Biochemist: The target is an archease domain-containing protein from Euryarchaeota: MSFEERDHTADILMHIRADGPAGLFADAGHALMKIMYKGTAKPLQEITITAAGPTLDHLLHVFLSDLLFESEVRNLVFCEFEFIFGEGEVTAILRGEPFNPSVHGGGAEVKGISWHGLFIKSEQDGLTCDILFDV

The starting binder is a nanobody: DVQLVESGGGLVQAGGSLRLSCAASGFTFSSTPMYWGRQAPGKGREWVSGILSSGSHTAYASSVKGRFTISRDNAKNTLYLQMNNLKPEDTALYYCAKDFPPPEYNLFYWGQGTQVTVSS

Predicted structure:
């Protein structure tokens, strides 16, 4: 036999529950940061991003994709998230600090946020969502 | 239970001003982003403005930007909308909301609203 099956990094599925959309998006953002980085960060710098889309599911995916991009491009580890929702868009205020390898290093490389199974469910007192991160 | 009670509406001439208030109870107001929306006769709901829990950031629909100012007093659990240079197109039922999702997501936490009527 001249071939063999190789192990690869399994994607990460996160289960998120929150009281409302702002909390759901914040917890999802924290989950992404916890996959990418170790340790904790301080809210020393602030940036603002805007995501647009036709549904809350779409807004969440765009937000997380943009958060991933901004964290990598700016070399920032985000620790605080605030949101203003409008019709068909969300504005996120992100706070964090520069990446420090001795504090934040040792996390996983995230390649993207999957659309697969991304569905925000309304429950009696809140929202739930499953998010699949490609690593 | 969440309660939101709007007040301050009325009849005003074009170019005039009104200040709306929204008294909130049943949740931690100081940690919750808040919104104003409106519904004109025969139209769907329209997002008007939003404000972060701290009040540090605000956002406005293009139709009201520069004329309306959202604010909050976390000590009084009260949200405000200062409306200046009112136009007949601003005639609507104004309501405050805890979270204002896309059209197909219905939040249970609307106030009853306060009517604003702008005469030409």
């Amino acid at each position: 036999m001249s071939f063999e099956e190789r192990d690869h990094t399994a994607d990460i599925l996160m289960h998120i529950r929150a009281d409302g959309p702002a909390g759901l998006f914040a917890d999802a953002g924290h989950a992404l940061m916890k996959i990418m980085y170790k340790g904790t960060a301080k809210p020393l710098q602030e940036i603002t991003i805007t995501a647009a889309g036709p549904t809350l599911d779409h807004l969440l995916h765009v937000f997380l994709s943009d958060l991933l991009f901004e964290s990598e491009v700016r070399n920032l580890v985000f620790c605080e998230f605030e949101f203003i929702f409008g019709e068909g868009e969300v504005t996120a205020i992100l706070r964090g600090e520069p990446f420090n390898p001795s504090v934040h290093g040792g996390g996983a490389e995230v390649k993207g946020i999957s659309w697969h199974g991304l569905f925000i469910k309304s429950e009696q007192d809140g929202l739930t969502c499953d998010i699949l991160f490609d690593v | 239970d969440v309660q939101l009670v709007e007040s301050g509406g009325g009849l005003v001439q074009a170019g005039g001003s009104l200040r709306l208030s929204c008294a909130a109870s049943g949740f931690t107001f100081s940690s919750t982003p808040m919104y104003w929306g409106r519904q004109a006769p025969g139209k769907g709901r329209e997002w008007v403005s939003g404000i972060l829990s701290s009040g540090s950031h605000t956002a406005y629909a293009s139709s009201v930007k520069g004329r309306f100012t959202i604010s909050r007093d976390n000590a009084k659990n009260t949200l405000y909308l200062q409306m200046n240079n009112l136009k007949p197109e601003d005639t609507a039922l104004y309501y405050c909301a805890k979270d204002f999702p896309p059209p197909e997501y219905n939040l249970f936490y609307w106030g009853q609203g306060t009517q604003v009527t702008v005469s030409s």

How does it sit?

Structural biologist: Numbering sequentially along each chain, binder Tyr35 and Trp47 hydrogen-bond to the backbone of target Phe85. CDR2 covers that strand and target Ile93, while CDR3 reaches target Pro21, Leu56 and Leu127. All structures and outcomes here are computed predictions, untested by experiment.

Biochemist: Say we engineer p.His57Ile into the binder. Gain, loss, or no real change?

Structural biologist: A predicted gain, making this the baseline. His57 rests against target Ile93, whereas isoleucine only grazes target Thr48, Thr91 and Ile93. The benefit may be indirect, since binder Pro33 now meets target Glu82 and binder Ser53 gains a backbone hydrogen bond to it.

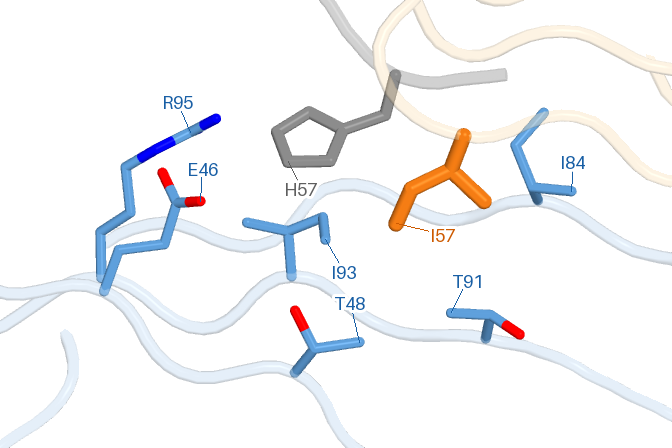
The p.His57Ile site, with the old side chain gray, the new one orange, and target residues including Thr48, Thr91 and Ile93 blue. Here and below, any dashes link polar atoms that lie close in one sampled model; only those that persist from model to model count as bonds in the text.

Biochemist: Do p.Pro33Ala, p.Leu52Ser and p.Phe100Tyr together impair binding?

Structural biologist: Yes, predicted binding is impaired. Ser52 hydrogen-bonds to target Glu82 but gives up leucine's contact with target Ile93. Packing loosens at the other two positions, and binder Ser53 loses its bonds to Glu82. No single substitution can be blamed.

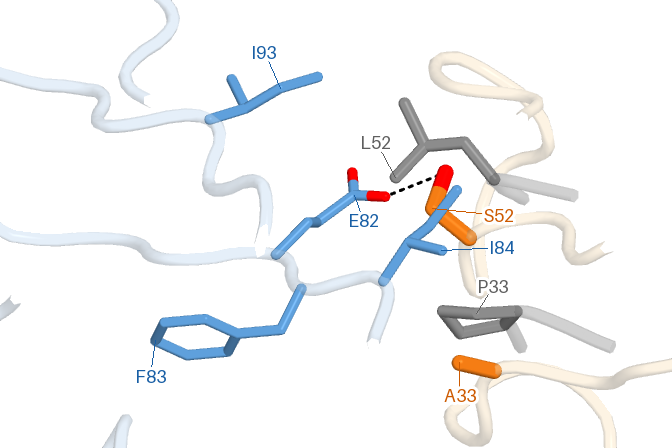
The p.Leu52Ser and p.Pro33Ala sites with target Glu82, Phe83, Ile84 and Ile93.

Biochemist: Does the mutant with p.Pro33Phe, p.Ser53Lys and p.Ala59Tyr bind more tightly than the baseline?

Structural biologist: No, far less tightly, by prediction. Binder Pro33 and Ser53 both meet target Glu82 in the baseline, while Ala59 has no stable partner. Larger residues may crowd the strand, but the mutant cannot be placed reliably.

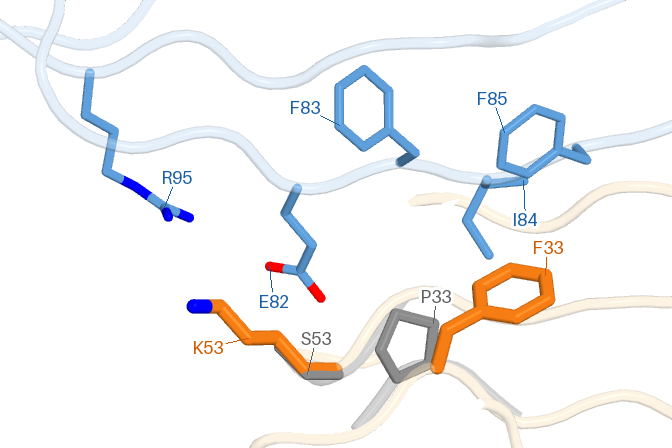
The p.Pro33Phe and p.Ser53Lys sites, overlaid on the baseline pose, near target Glu82 and Phe83.

Biochemist: Following p.Ser53Ile and p.Phe100Tyr, how does the binder compare?

Structural biologist: It is predicted to bind far worse. Isoleucine cannot reproduce serine's side-chain bond to target Glu82. The docking is too uncertain to say whether tyrosine keeps phenylalanine's contacts with target Phe85 and Gly86.

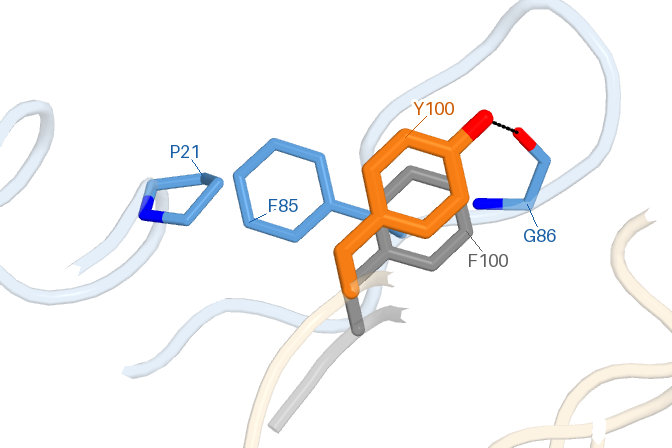
The p.Phe100Tyr site with target Pro21, Phe85 and Gly86.

Biochemist: I'm curious whether p.Ser31Lys, p.Pro33Ala and p.Phe108Asp leave the target bound more firmly.

Structural biologist: Yes, more firmly in the model, and all three carry forward. Ala33 touches target Glu82 more lightly than proline, and binder positions 31 and 108 have no steady contact before or after. Elsewhere, binder Tyr109 gains a hydrogen bond to the backbone of target Asp19, and binder Ile57 meets target Ile84, so the loops may settle differently.

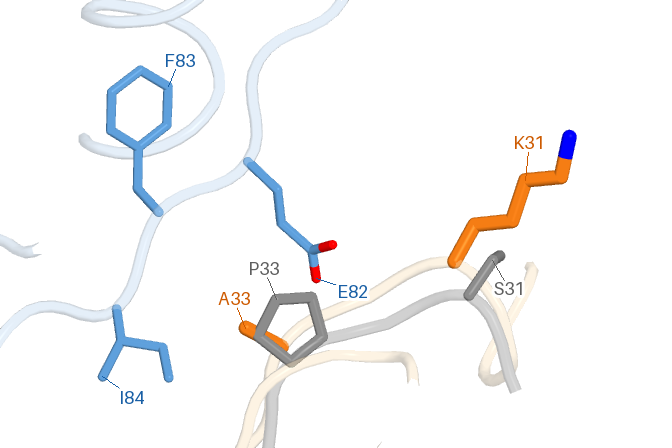
The p.Pro33Ala and p.Ser31Lys sites with target Glu82, Phe83 and Ile84.

Biochemist: Say we introduce p.Phe100Tyr and p.Pro101Leu. Gain, loss, or no real change?

Structural biologist: A computed gain, and both join the baseline. Phe100 has no steady partner by this stage, but Tyr100 nestles against target Pro21, Leu56 and Phe85, a hydrophobic patch suited to a ring. Leu101 relinquishes proline's contact with Pro21, while binder Pro102 meets that residue and binder Asp99 reaches target Ala22. Removing a proline may let the loop seat the tyrosine, though neither substitution is isolated.

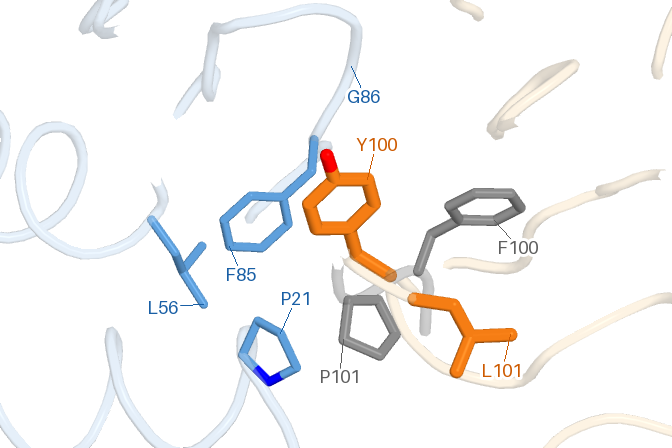
The p.Phe100Tyr and p.Pro101Leu sites with target Pro21, Leu56 and Phe85.

Biochemist: Do p.Leu52His, p.Asp99Thr and p.Asp108Thr impair binding?

Structural biologist: Yes, severely, the prediction says. His52 keeps leucine's partners and adds a hydrogen bond to target Glu82, and position 108 stays out of contact. But Thr99 loses aspartate's bond to the backbone of target Ala22, and binder Tyr100 leaves target Pro21 and Leu56, which suggests trouble in CDR3.

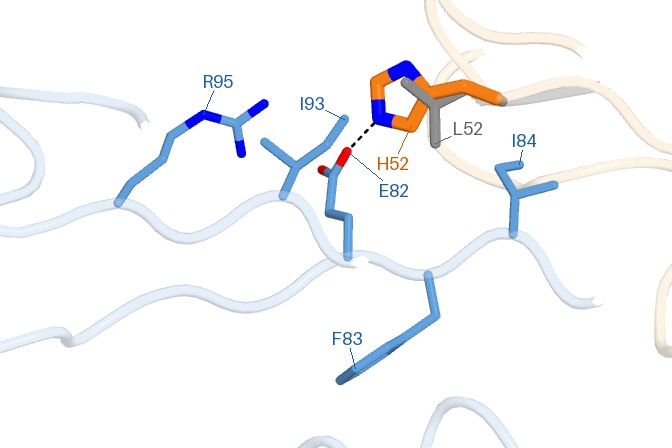
The p.Leu52His site with target Glu82, Ile84 and Ile93.

Biochemist: Does the p.Tyr105Leu mutant bind more tightly than the baseline?

Structural biologist: No, about as tightly in the model, so tyrosine stays. Tyr105 hydrogen-bonds to target Asp57 and the Ile120 backbone, and lies against target Leu56, Lys121, Ser122 and Leu127. Leucine keeps only Leu127. Binder Leu107 picks up target Pro21, but the contacts don't really explain this tolerance.

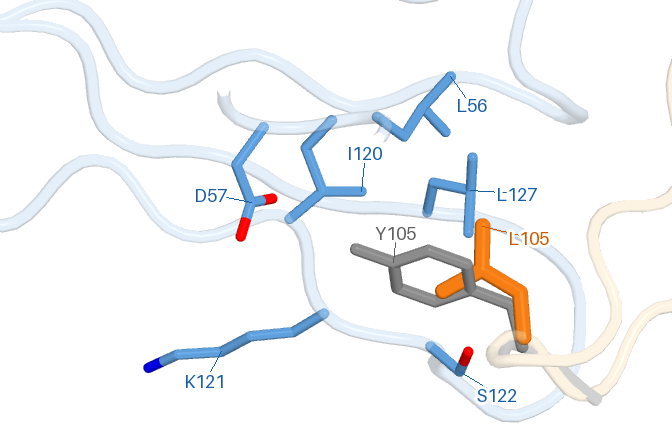
The p.Tyr105Leu site with target Asp57, Ile120 and Leu127.

Biochemist: Following p.Gly50Glu and p.Asp108Ser, how does binding compare?

Structural biologist: It is predicted to be far worse. Gly50 just brushes target Ile84, whereas glutamate presses a charged side chain against it. Binder Tyr35 loses its hold on target Phe85, perhaps because the added bulk pries them apart. Ser108 gains only a faint touch on target Asp125.

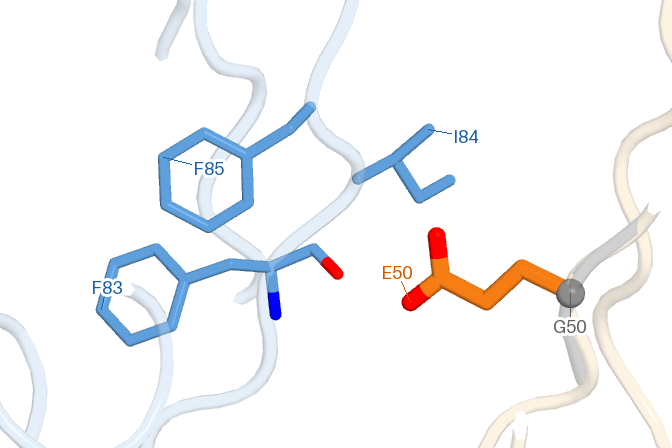
The p.Gly50Glu site, with the baseline overlaid on the new pose, near target Phe83, Ile84 and Phe85.

Biochemist: I wonder whether p.Ser53Phe leaves the target held more firmly.

Structural biologist: No, far less firmly, as modelled. The backbone hydrogen bond to target Glu82 survives, but a ring against the glutamate replaces the hydroxyl's bond. This lone substitution suggests the position needs a small polar side chain.

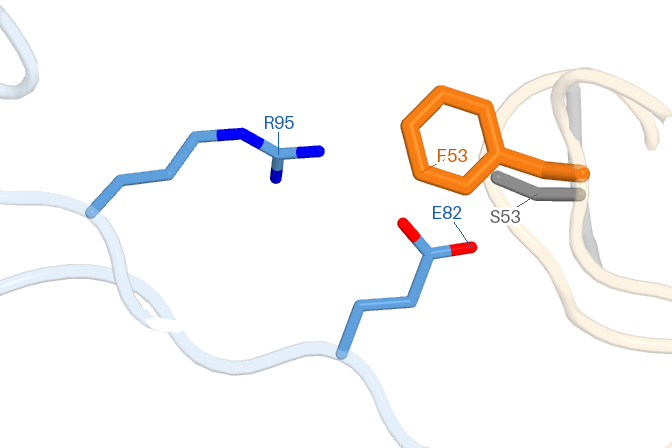
The p.Ser53Phe site with target Glu82 and Arg95.

Biochemist: Say we combine p.Ala33His, p.Gly50Phe and p.Tyr100Leu. Gain, loss, or no real change?

Structural biologist: A large predicted loss, with no dependable placement. Binder Ala33 and Gly50 skim the strand around target Ile84, so rings there may not fit. Leucine also removes the aromatic ring facing target Pro21, Leu56 and Phe85.

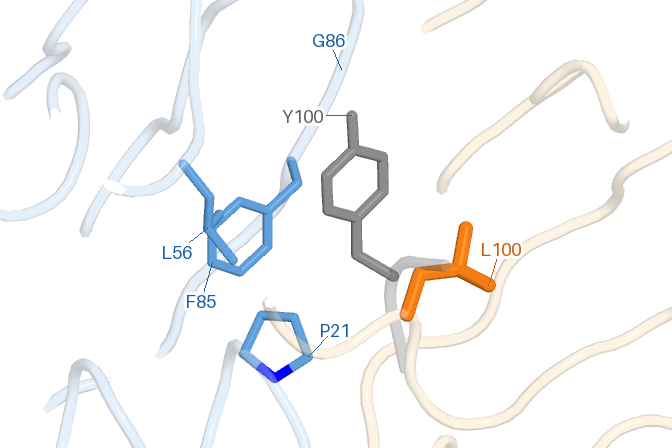
The p.Tyr100Leu site, overlaid on the baseline pose, near target Pro21, Leu56 and Phe85.

Biochemist: Do p.Asp99Glu and p.Tyr100Ser impair binding?

Structural biologist: Yes, computed binding falls sharply. Glu99 keeps the charge but loses the bond to the backbone of target Ala22, near the start of a helix, so reach may matter. Ser100 only grazes target Pro21 and Phe85, where tyrosine sits snugly.

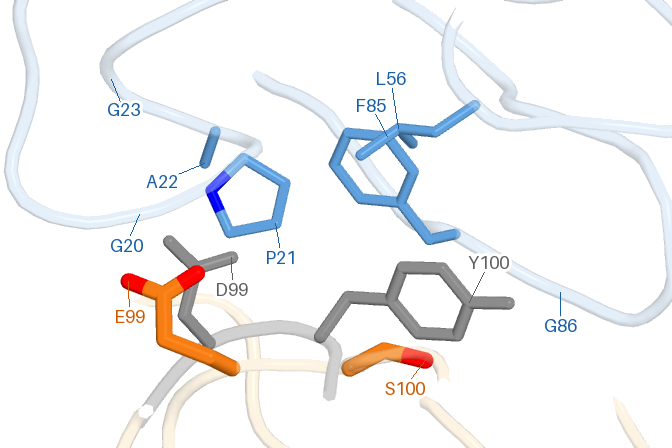
The p.Asp99Glu and p.Tyr100Ser sites with target Pro21, Ala22 and Phe85.

Biochemist: Does the p.Asp99Ile mutant bind more tightly?

Structural biologist: No, it is expected to bind far less tightly. Isoleucine cannot make aspartate's bond to target Ala22. Binder Tyr100 also slips off target Pro21 and Leu56, suggesting that Asp99 anchors its neighbour.

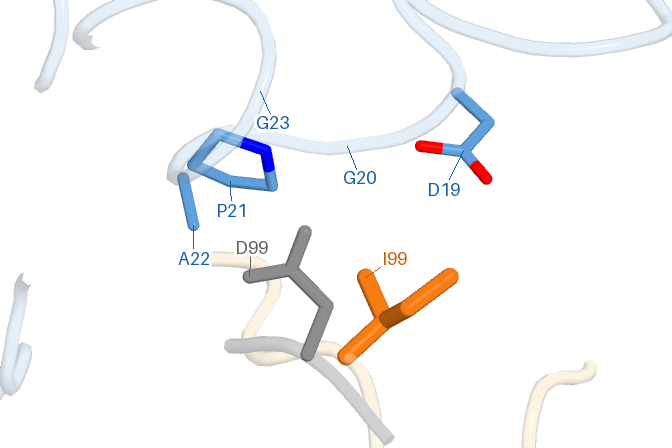
The p.Asp99Ile site with target Gly20, Pro21 and Ala22.

Biochemist: Following p.Thr32Lys and p.Ile57His, how does the binder compare?

Structural biologist: Far worse, by prediction. Lys32 brushes target Glu82, where threonine has no steady contact. Position 57 shifts from target Ile93 to Ile84, and binder Tyr100 loses target Leu56. That fits the earlier preference for isoleucine over histidine, though lysine may contribute.

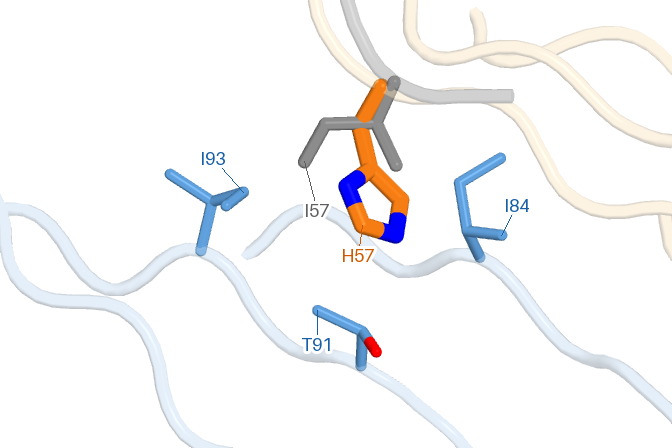
The p.Ile57His site with target Ile84, Thr91 and Ile93.

Biochemist: I'm curious whether p.Lys31Asp, p.Ile57Arg and p.Asn106Asp give a firmer hold.

Structural biologist: No, the predicted hold is about as firm, so the baseline stands. Arg57 trades target Ile93 for Thr91, and binder Ala59 gains target Ile84, possibly compensating. Position 31 still lacks a partner, and 106 still skims target Ser122.

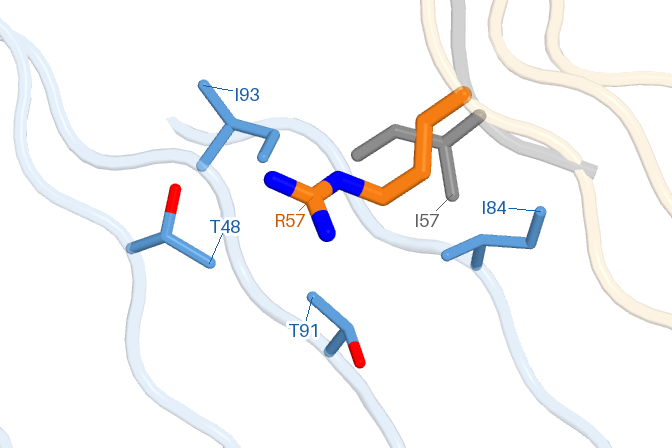
The p.Ile57Arg site with target Ile84, Thr91 and Ile93.

Biochemist: Say we engineer in p.Ser53Arg, p.Ile57Val and p.Leu107Phe. Gain, loss, or no real change?

Structural biologist: A large computed loss. Arg53 replaces serine's side-chain bond with salt bridges to target Glu80 and Glu82, but approaches the like-charged target Arg95. Val57 loses target Ile93, and Phe107 loses target Gly126. Bulk, repulsion and lost packing could all contribute.

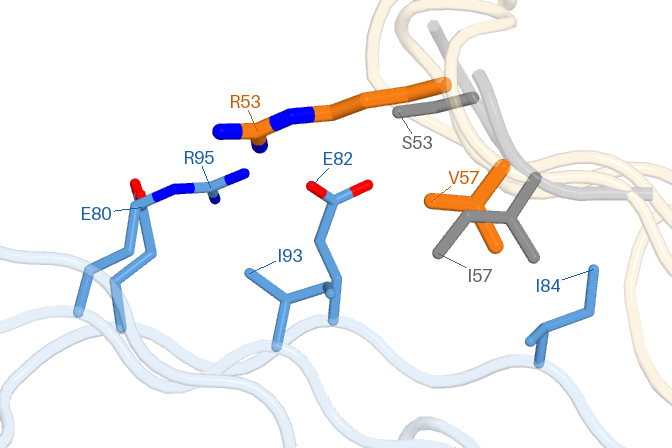
The p.Ser53Arg and p.Ile57Val sites with target Glu80, Glu82, Ile93 and Arg95.

Biochemist: Which design ranks highest overall?

Structural biologist: The one carrying p.Ser31Lys, p.Pro33Ala, p.His57Ile, p.Phe100Tyr, p.Pro101Leu and p.Phe108Asp. It has a confidently modelled interface and is predicted to bind far better than the start: DVQLVESGGGLVQAGGSLRLSCAASGFTFSKTAMYWGRQAPGKGREWVSGILSSGSITAYASSVKGRFTISRDNAKNTLYLQMNNLKPEDTALYYCAKDYLPPEYNLDYWGQGTQVTVSS

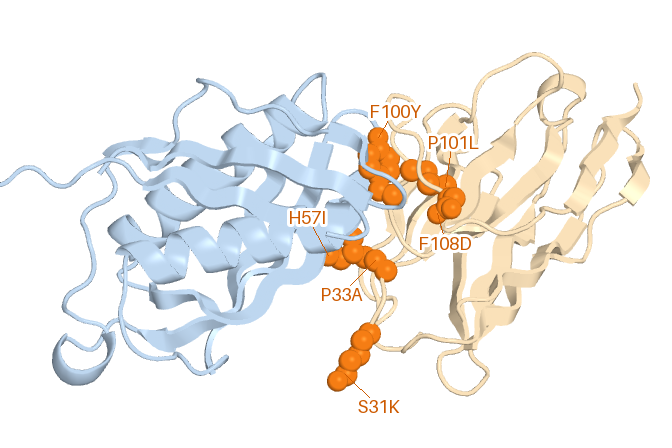
The whole final complex, with the target pale blue, the binder pale orange, and side chains that differ from the start as orange spheres.

Biochemist: What does this target want from a binder?

Structural biologist: The predictions favor a close fit along the strand from target Glu82 to Gly86. Binder Tyr35 and Trp47 supply aromatic contacts around target Phe85, binder Leu52 and Ile57 cover target Ile93, and the small binder Ser53 hydrogen-bonds to target Glu82. Position 57 also accepts arginine, at least in combination.

In CDR3, they favor a short hydrogen-bond acceptor, Asp99, at the backbone of target Ala22, and an aromatic Tyr100, accompanied by Leu101, against target Pro21, Leu56 and Phe85. Binder Tyr105 makes extensive contacts, yet leucine serves comparably.

They argue against enlarging binder Ser53, even to gain salt bridges, and against replacing binder Asp99. Bulk at binder position 50 and loss of the ring at 100 also look unfavorable, though that evidence comes only from combined substitutions.